# Substitutions in an antibody Fv against tellurite resistance protein TerB

The starting design was an antibody Fv that sat across a mostly helical face of tellurite resistance protein TerB from Robiginitalea, touching it with both chains. Every structure and outcome here was computed, and none was measured.

Target: MEFNLLEKLAVLKAIDEVIQMDQEIKLGEVKFMDRLSEAMDFDPALVLEARRAEPAEAIAVLKAMPEPQKQTLARLMNEAANADGEVDEREIQFIYRVFNAAGIDLKI

Starting design: VH: QVQLQESGAGLVKPSETLSLTCGVAGGSISDYMWSWIRQPPGKGLEWIGEIFDDEYPLYNPSLKSRVTISVDTSKSQFSLKLSSVTAADTAVYYCARLGGGTSGGGGFDYWGQGTLVTVSS VL: DIQMTQSPSILSASVGDRVTITCRASQSTFSLHAWYQQKPGKAPTLVIYDASKRPSGVPSRFSGTESGTEFTLTISSLQPDDFATYYCQQSGGGPITFGQGTKLEIK

Predicted complex (target, then binder):
Amino acid sequence: MEFNLLEKLAVLKAIDEVIQMDQEIKLGEVKFMDRLSEAMDFDPALVLEARRAEPAEAIAVLKAMPEPQKQTLARLMNEAANADGEVDEREIQFIYRVFNAAGIDLKI
Amino acid sequence: QVQLQESGAGLVKPSETLSLTCGVAGGSISDYMWSWIRQPPGKGLEWIGEIFDDEYPLYNPSLKSRVTISVDTSKSQFSLKLSSVTAADTAVYYCARLGGGTSGGGGFDYWGQGTLVTVSS
Amino acid sequence: DIQMTQSPSILSASVGDRVTITCRASQSTFSLHAWYQQKPGKAPTLVIYDASKRPSGVPSRFSGTESGTEFTLTISSLQPDDFATYYCQQSGGGPITFGQGTKLEIK
Repeated sequence: MEFNLLEKLAVLKAIDEVIQMDQEIKLGEVKFMDRLSEAMDFDPALVLEARRAEPAEAIAVLKAMPEPQKQTLARLMNEAANADGEVDEREIQFIYRVFNAAGIDLKI
Repeated sequence: QVQLQESGAGLVKPSETLSLTCGVAGGSISDYMWSWIRQPPGKGLEWIGEIFDDEYPLYNPSLKSRVTISVDTSKSQFSLKLSSVTAADTAVYYCARLGGGTSGGGGFDYWGQGTLVTVSS
Repeated sequence: DIQMTQSPSILSASVGDRVTITCRASQSTFSLHAWYQQKPGKAPTLVIYDASKRPSGVPSRFSGTESGTEFTLTISSLQPDDFATYYCQQSGGGPITFGQGTKLEIK
């Protein structure tokens, strides 16, 4: 099942905003974003477009996603976090909290 | 439906460890974020920390060095340990569940009754 | 950390009044914003989540709105049961934080 453009932008915006809120760059956040971007086949131009959106718009799109898309997204995010054991899940916990609040069930 | 209840000693000596347990009834402990929140008498609410599915604790930075939150899924319980307590740790302690996306999302939808813990000098 | 600044600290009102309580976040909260009612000796209870949604059983006179980083709780026609302390809260960024509280008193 494929994600539409609006869903991809919402995912990118939510993660990018959490990363930008951090005062310290966390290696786990960077690795997670890179792996997820590869798994979802993000066009590099999407990052620039996603930054035009507001965080509230992004979370609204995530909440409105159909359950099949939410389950697929949760699987891809968990796989990105665990792909080779190099991502420390504690470093991405704020990302997980935002997505869990939107109904993306992120289990290990 | 879901019911939470704090238990533990109501009196703790300075420099010792405060230890509380929250029993969860009427629902699954898995798949939710669980928090400890405290309120000194006559004052506001302070979030202590949370845990998701027994593996991902996150603590208030102001308390991080002294806090441990853990889950015992076989007993449907989660717990708080706060080490090296002082009088400033005297408060009512609440356990609470952070709501999911379609029910209380981002807010605490279920709270325990609260338990007063006094740190005696 | 996201600071939540709540105002006013004390609000005096009469039954039937329309009252508003405001909370300002120091940065984005992804609209993951809640309001709680607390009566003396009791645990807080959730009255608004997701900035504007009511849990089942919360009277329709309670409403929440947002504009940018500002979040407002409104009680449209105050009832005797509504005199309590109210707290705002965010869970959208970093450690979860609460406003300092608003005591809503009978005038």

Numbering runs sequentially along each chain. Target R97 formed a salt bridge with heavy-chain E50, hydrogen-bonded to the backbone of light-chain S91 and G94, and lay against heavy-chain M33 and L98 and light-chain I96. CDR-H2 reached target E89, Q93 and K107. Light-chain F30 rested on a largely hydrophobic patch, and light-chain D50 paired with target K63.

Each candidate was built on and compared with the baseline, meaning the best design up to that point.

## Light-chain F to I at position 30

Substituting I for F in CDR-L1 gave a far poorer predicted binder. The ring had covered target A14, E17, V18, M21, P55, I59 and V98, whereas the candidate could not be placed reliably. In this background, the smaller side chain may have been unable to anchor the loop.

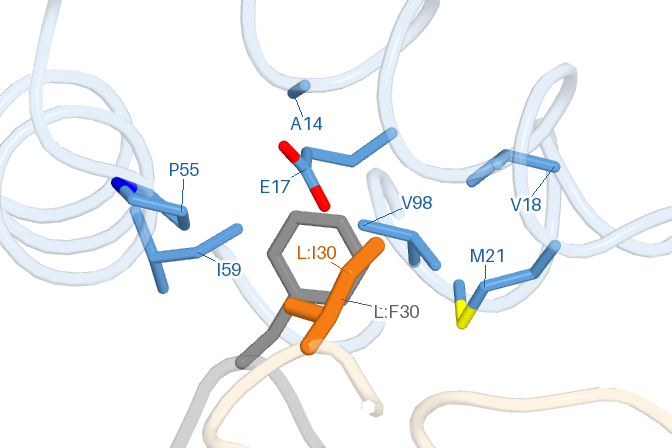
Light-chain F to I at position 30, with the old side chain gray, the new one orange, and target residues including V18, M21 and I59 blue. In every panel, a dashed line is a polar contact in that particular model; some don't hold up in repeat predictions, and the text doesn't count them.

## Light-chain G to V at position 92

With V replacing this CDR-L3 glycine, the candidate came out far behind in the prediction. G92 had only grazed target V98, and no dependable pose emerged with valine. A branched side chain may have crowded the interface or restricted the loop's backbone.

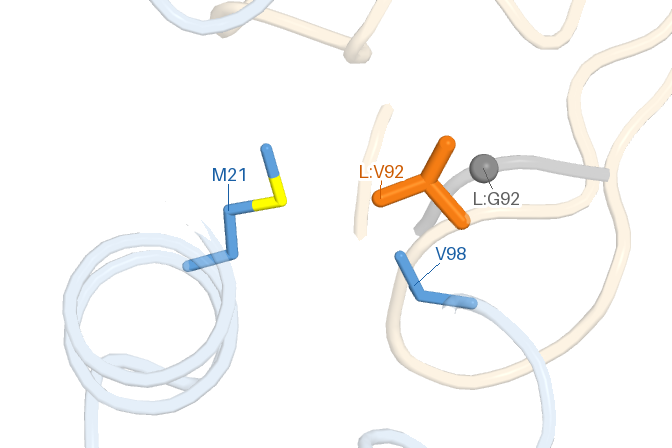
Light-chain G to V at position 92, with target M21 and V98.

## Heavy-chain G to P at position 105

The G to P substitution in CDR-H3 underperformed in silico. Glycine had made marginal contact with target A101, and the proline variant's placement was uncertain. With so little contact to lose, proline's rigid backbone was a plausible cause.

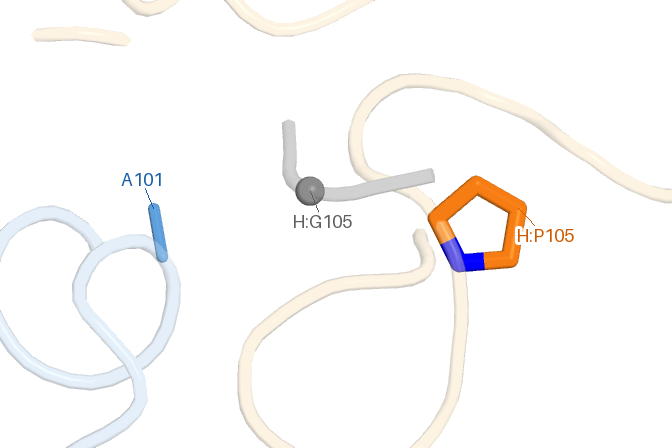
Heavy-chain G to P at position 105, with target A101.

## Heavy-chain Y to R at position 56

Changing Y to R in CDR-H2 made the modelled interaction much weaker. Tyrosine had leaned on target E89 and made a backbone hydrogen bond with target Q93. Arginine could in principle pair with that glutamate, yet it yielded no convincing complex, suggesting that charge was no substitute for the phenol side chain.

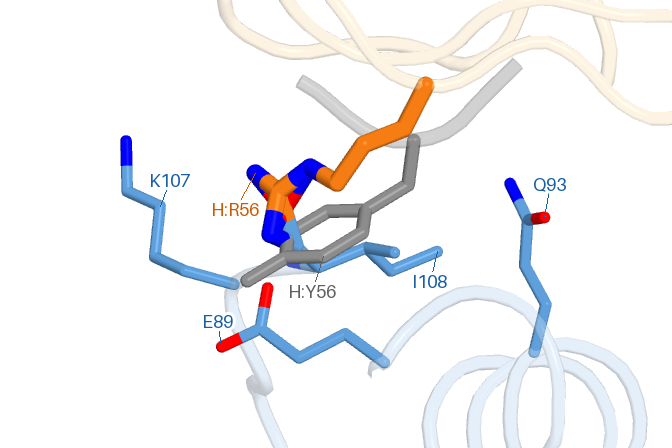
Heavy-chain Y to R at position 56, with target E89, Q93, K107 and I108.

## Light-chain S to T at position 91

T in place of S in CDR-L3 came out ahead in the prediction and entered the baseline. Serine's backbone hydrogen bond to target R97 gave way to a light touch from threonine, while the backbone of neighbouring light-chain G92 gained a hydrogen bond to the same arginine. The extra methyl group probably adjusted how the loop presented its backbone.

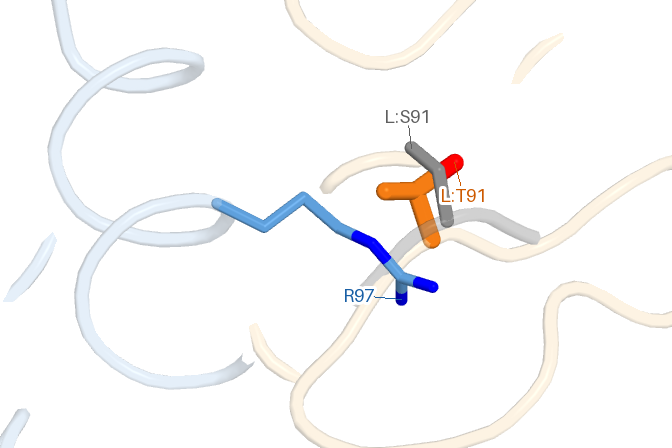
Light-chain S to T at position 91, with target R97.

## Light-chain G to W at position 94

Exchanging this G for W was predicted to be very harmful. The glycine backbone had hydrogen-bonded to target R97, and the tryptophan variant had no trustworthy pose. The indole was probably too bulky for a stretch of CDR-L3 that approached the target so closely.

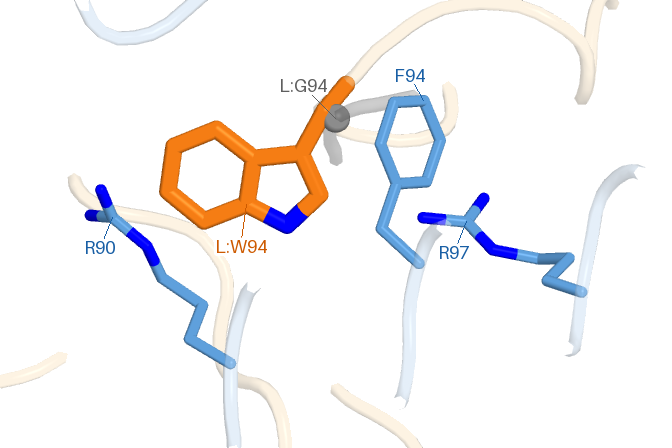
Light-chain G to W at position 94, with target R90, F94 and R97.

## Light-chain F to I at position 30, alongside T91

The F to I substitution, now made on the baseline carrying light-chain T91, gave a better predicted binder and was kept. Isoleucine retained target A14, E17, P55 and I59, gave up V18, M21 and V98, and added K13, A58 and a backbone hydrogen bond to E17. Elsewhere, light-chain I2, T29 and L32 picked up contacts with target M21, E17 and K63, respectively.

The compact side chain apparently let CDR-L1 settle differently. Only light-chain position 91 distinguished this candidate from the earlier isoleucine one, so the effect of the substitution depended on a residue in another loop.

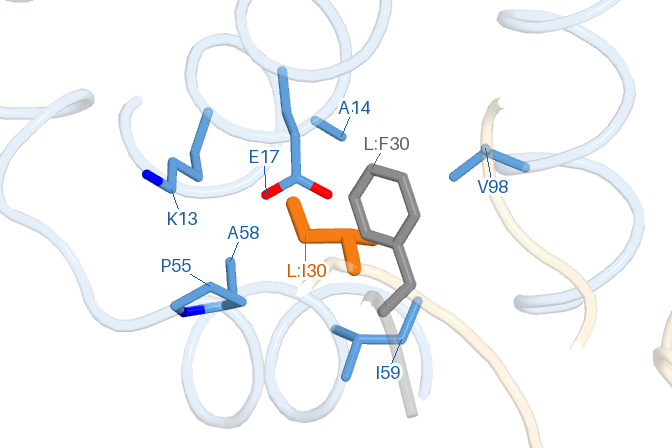
Light-chain F to I at position 30, with target residues including K13, E17, A58 and I59.

## Heavy-chain F to W at position 52

With W replacing F in CDR-H2, the candidate outperformed the baseline in silico and took its place. Phenylalanine had by then only skimmed target Q93 and L106, whereas tryptophan lay against target N100 and K107. The larger ring probably reached further, offering a flat face to an amide and to lysine's long aliphatic chain.

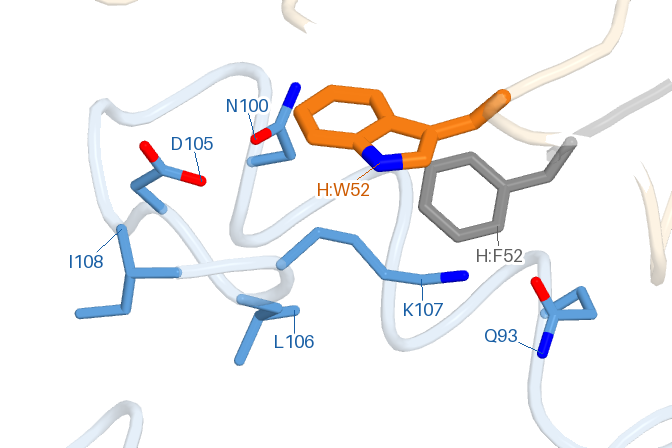
Heavy-chain F to W at position 52, with target residues including Q93, N100, L106 and K107.

## Heavy-chain E to W at position 50

The modelled interaction became far weaker when this E was changed to W. Glutamate had both pressed against target R97 and formed a salt bridge with it, and the candidate found no well-defined position on the target. Losing the charge and adding bulk could each have contributed.

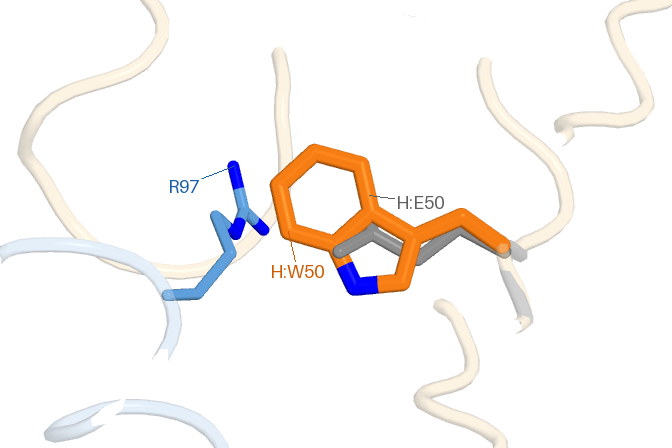
Heavy-chain E to W at position 50, with the variant laid onto the earlier design's pose beside target R97.

## Light-chain G to D at position 92

Putting D in place of G left the candidate far behind in the prediction. Glycine had brushed target R97 and V98, and although aspartate might have complemented the arginine, no reliable pose resulted. Since valine had also fared badly, the likely requirement was glycine's small size or backbone freedom.

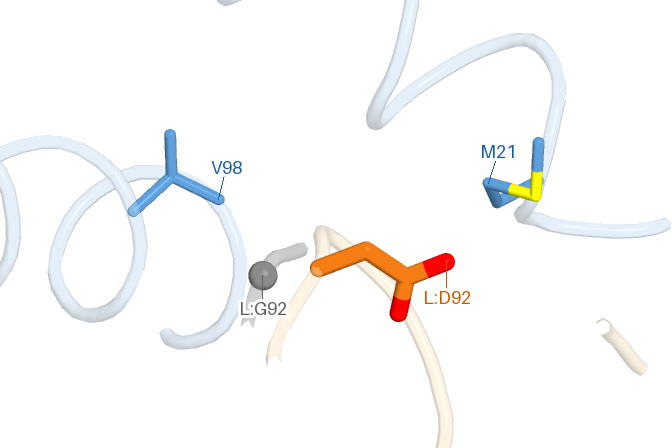
Light-chain G to D at position 92, with target M21 and V98.

## Heavy-chain G to L at position 104

The G to L substitution in CDR-H3 underperformed badly in silico. Neither residue touched the target consistently, but contacts shifted elsewhere. Heavy-chain Y56 lost its hydrogen bond to target E89, while heavy-chain W52 and L58 came away from target N100 and R97, respectively.

New backbone hydrogen bonds, from heavy-chain Y56 to target Q93 and from heavy-chain G101 to target N100, evidently did not compensate. Leucine may have reshaped the loop and altered how the heavy chain sat.

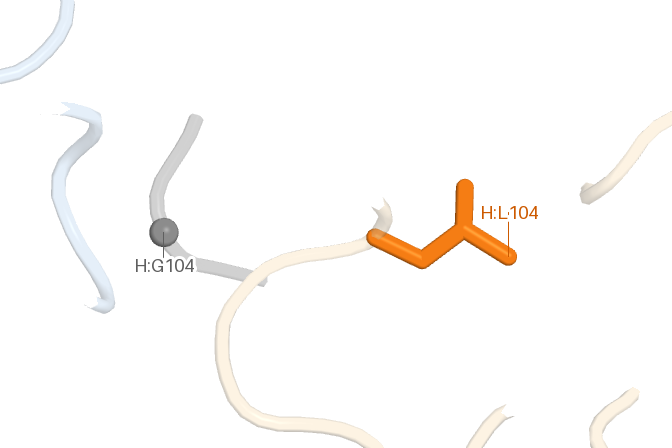
Heavy-chain G to L at position 104, with the old binder laid onto the new pose and no target residue near enough to draw.

## Light-chain T to V at position 29

Swapping T for V in CDR-L1 produced a poorer predicted binder. Both residues rested against target E17, so the contacts did not explain the difference. The two are similar in shape, and threonine's hydroxyl may simply have suited the charged surroundings better.

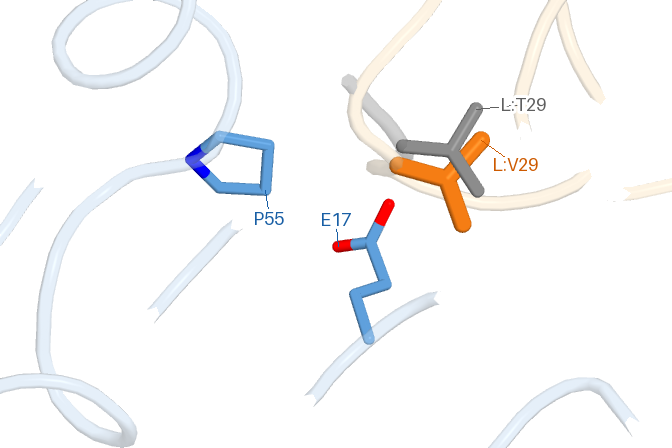
Light-chain T to V at position 29, with target E17 and P55.

## Light-chain P to F at position 95

Replacing P with F in CDR-L3 was predicted to do substantial harm. Proline had made only glancing contact with target F94 and R97, and the modelled complex with phenylalanine was too uncertain to interpret. Proline probably shaped the turn that held light-chain G94 and I96 against the arginine.

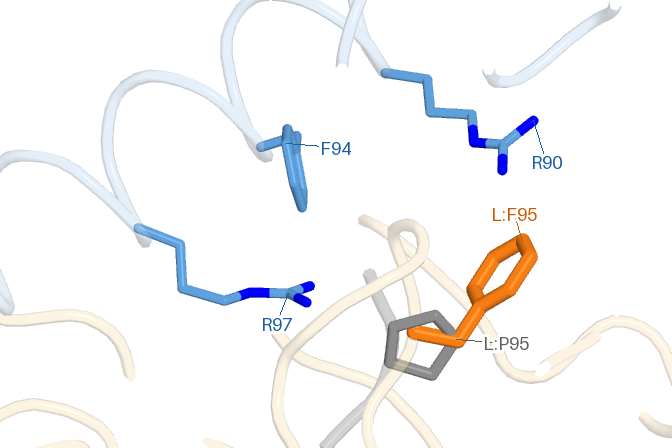
Light-chain P to F at position 95, with target R90, F94 and R97.

## Heavy-chain Y to F at position 56

Going from Y to F weakened the modelled interaction sharply. Both rings contacted target E89, R90 and Q93, but phenylalanine lost the hydrogen bond to E89 while gaining a backbone one to Q93. Heavy-chain L58 also lost contact with target R97, as did light-chain T29 with target E17 and light-chain I30 with target A58. The hydroxyl thus appeared to help position the whole Fv, consistent with arginine's poor showing here.

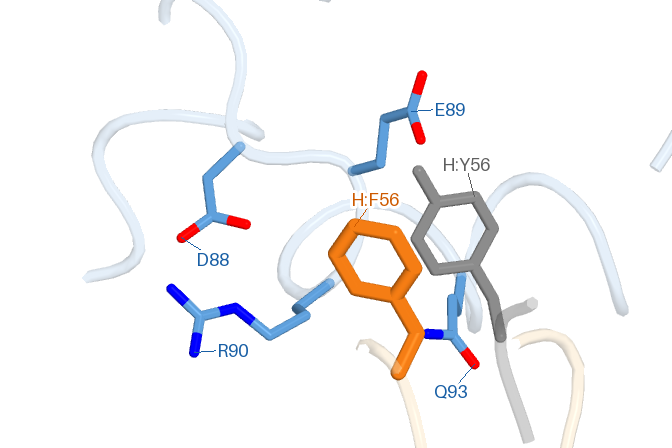
Heavy-chain Y to F at position 56, with target D88, E89, R90 and Q93.

## Light-chain I to F at position 30

Changing I back to F came out behind in the prediction, so isoleucine stayed. The ring regained target V18 and V98 but lost K13, A58 and the backbone hydrogen bond to E17. Light-chain S28 and T29 gained hydrogen bonds to target E54 and A56, respectively. However, heavy-chain E50 and L58 lost packing against target R97, and heavy-chain W52 against target N100, suggesting that accommodating the ring compromised the heavy chain's fit.

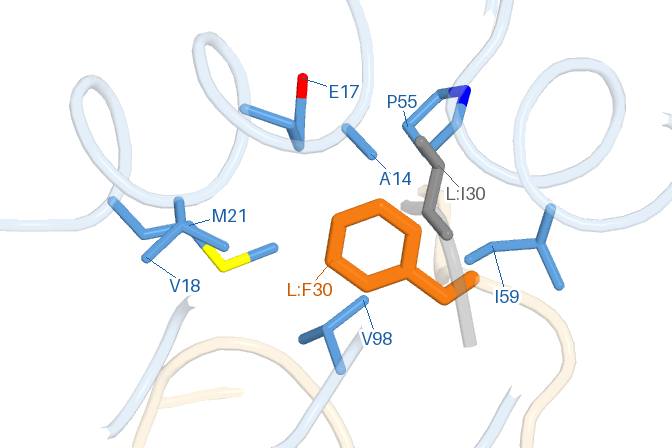
Light-chain I to F at position 30, with target residues including E17, V18, I59 and V98.

## The final design and what the predictions favored

The best design carried light-chain S to T at position 91, light-chain F to I at position 30 and heavy-chain F to W at position 52. It was a far better predicted binder than the start, with a confidently modelled interface.

Final design: VH: QVQLQESGAGLVKPSETLSLTCGVAGGSISDYMWSWIRQPPGKGLEWIGEIWDDEYPLYNPSLKSRVTISVDTSKSQFSLKLSSVTAADTAVYYCARLGGGTSGGGGFDYWGQGTLVTVSS VL: DIQMTQSPSILSASVGDRVTITCRASQSTISLHAWYQQKPGKAPTLVIYDASKRPSGVPSRFSGTESGTEFTLTISSLQPDDFATYYCQQTGGGPITFGQGTKLEIK

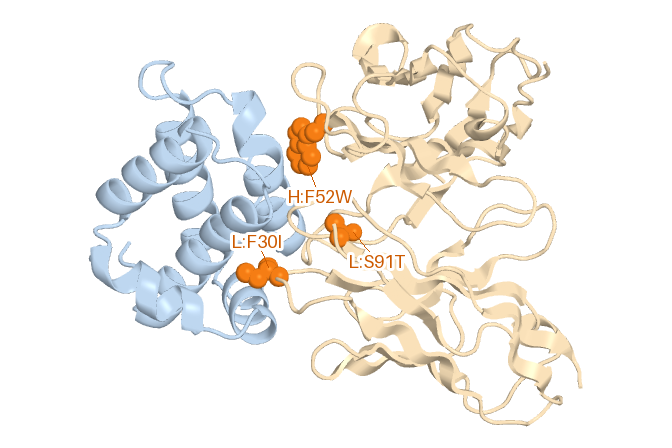
The whole final complex, with the target pale blue, the binder pale orange and the side chains that differ from the start as orange spheres.

The predictions favored a binder that enclosed target R97, with an acidic partner at heavy-chain 50, a backbone hydrogen bond from light-chain G94, and packing from heavy-chain M33 and L58 and light-chain T91 and I96. In CDR-H2 they favored a large aromatic at heavy-chain 52 against target N100 and K107, and tyrosine at heavy-chain 56 to hydrogen-bond with target E89. In CDR-L1 they preferred threonine at light-chain 29 and a branched aliphatic residue at 30, the latter only with light-chain T91 present. The salt bridge from light-chain D50 to target K63 was retained but never varied.

The changes to avoid, by the same predictions, were those that removed the polar partners of target R97 or E89, replaced the glycines at light-chain 92 and 94 or heavy-chain 104 and 105, or displaced the proline at light-chain 95. Several of those loop residues hardly touched the target, yet they appeared to keep the contacting residues in place.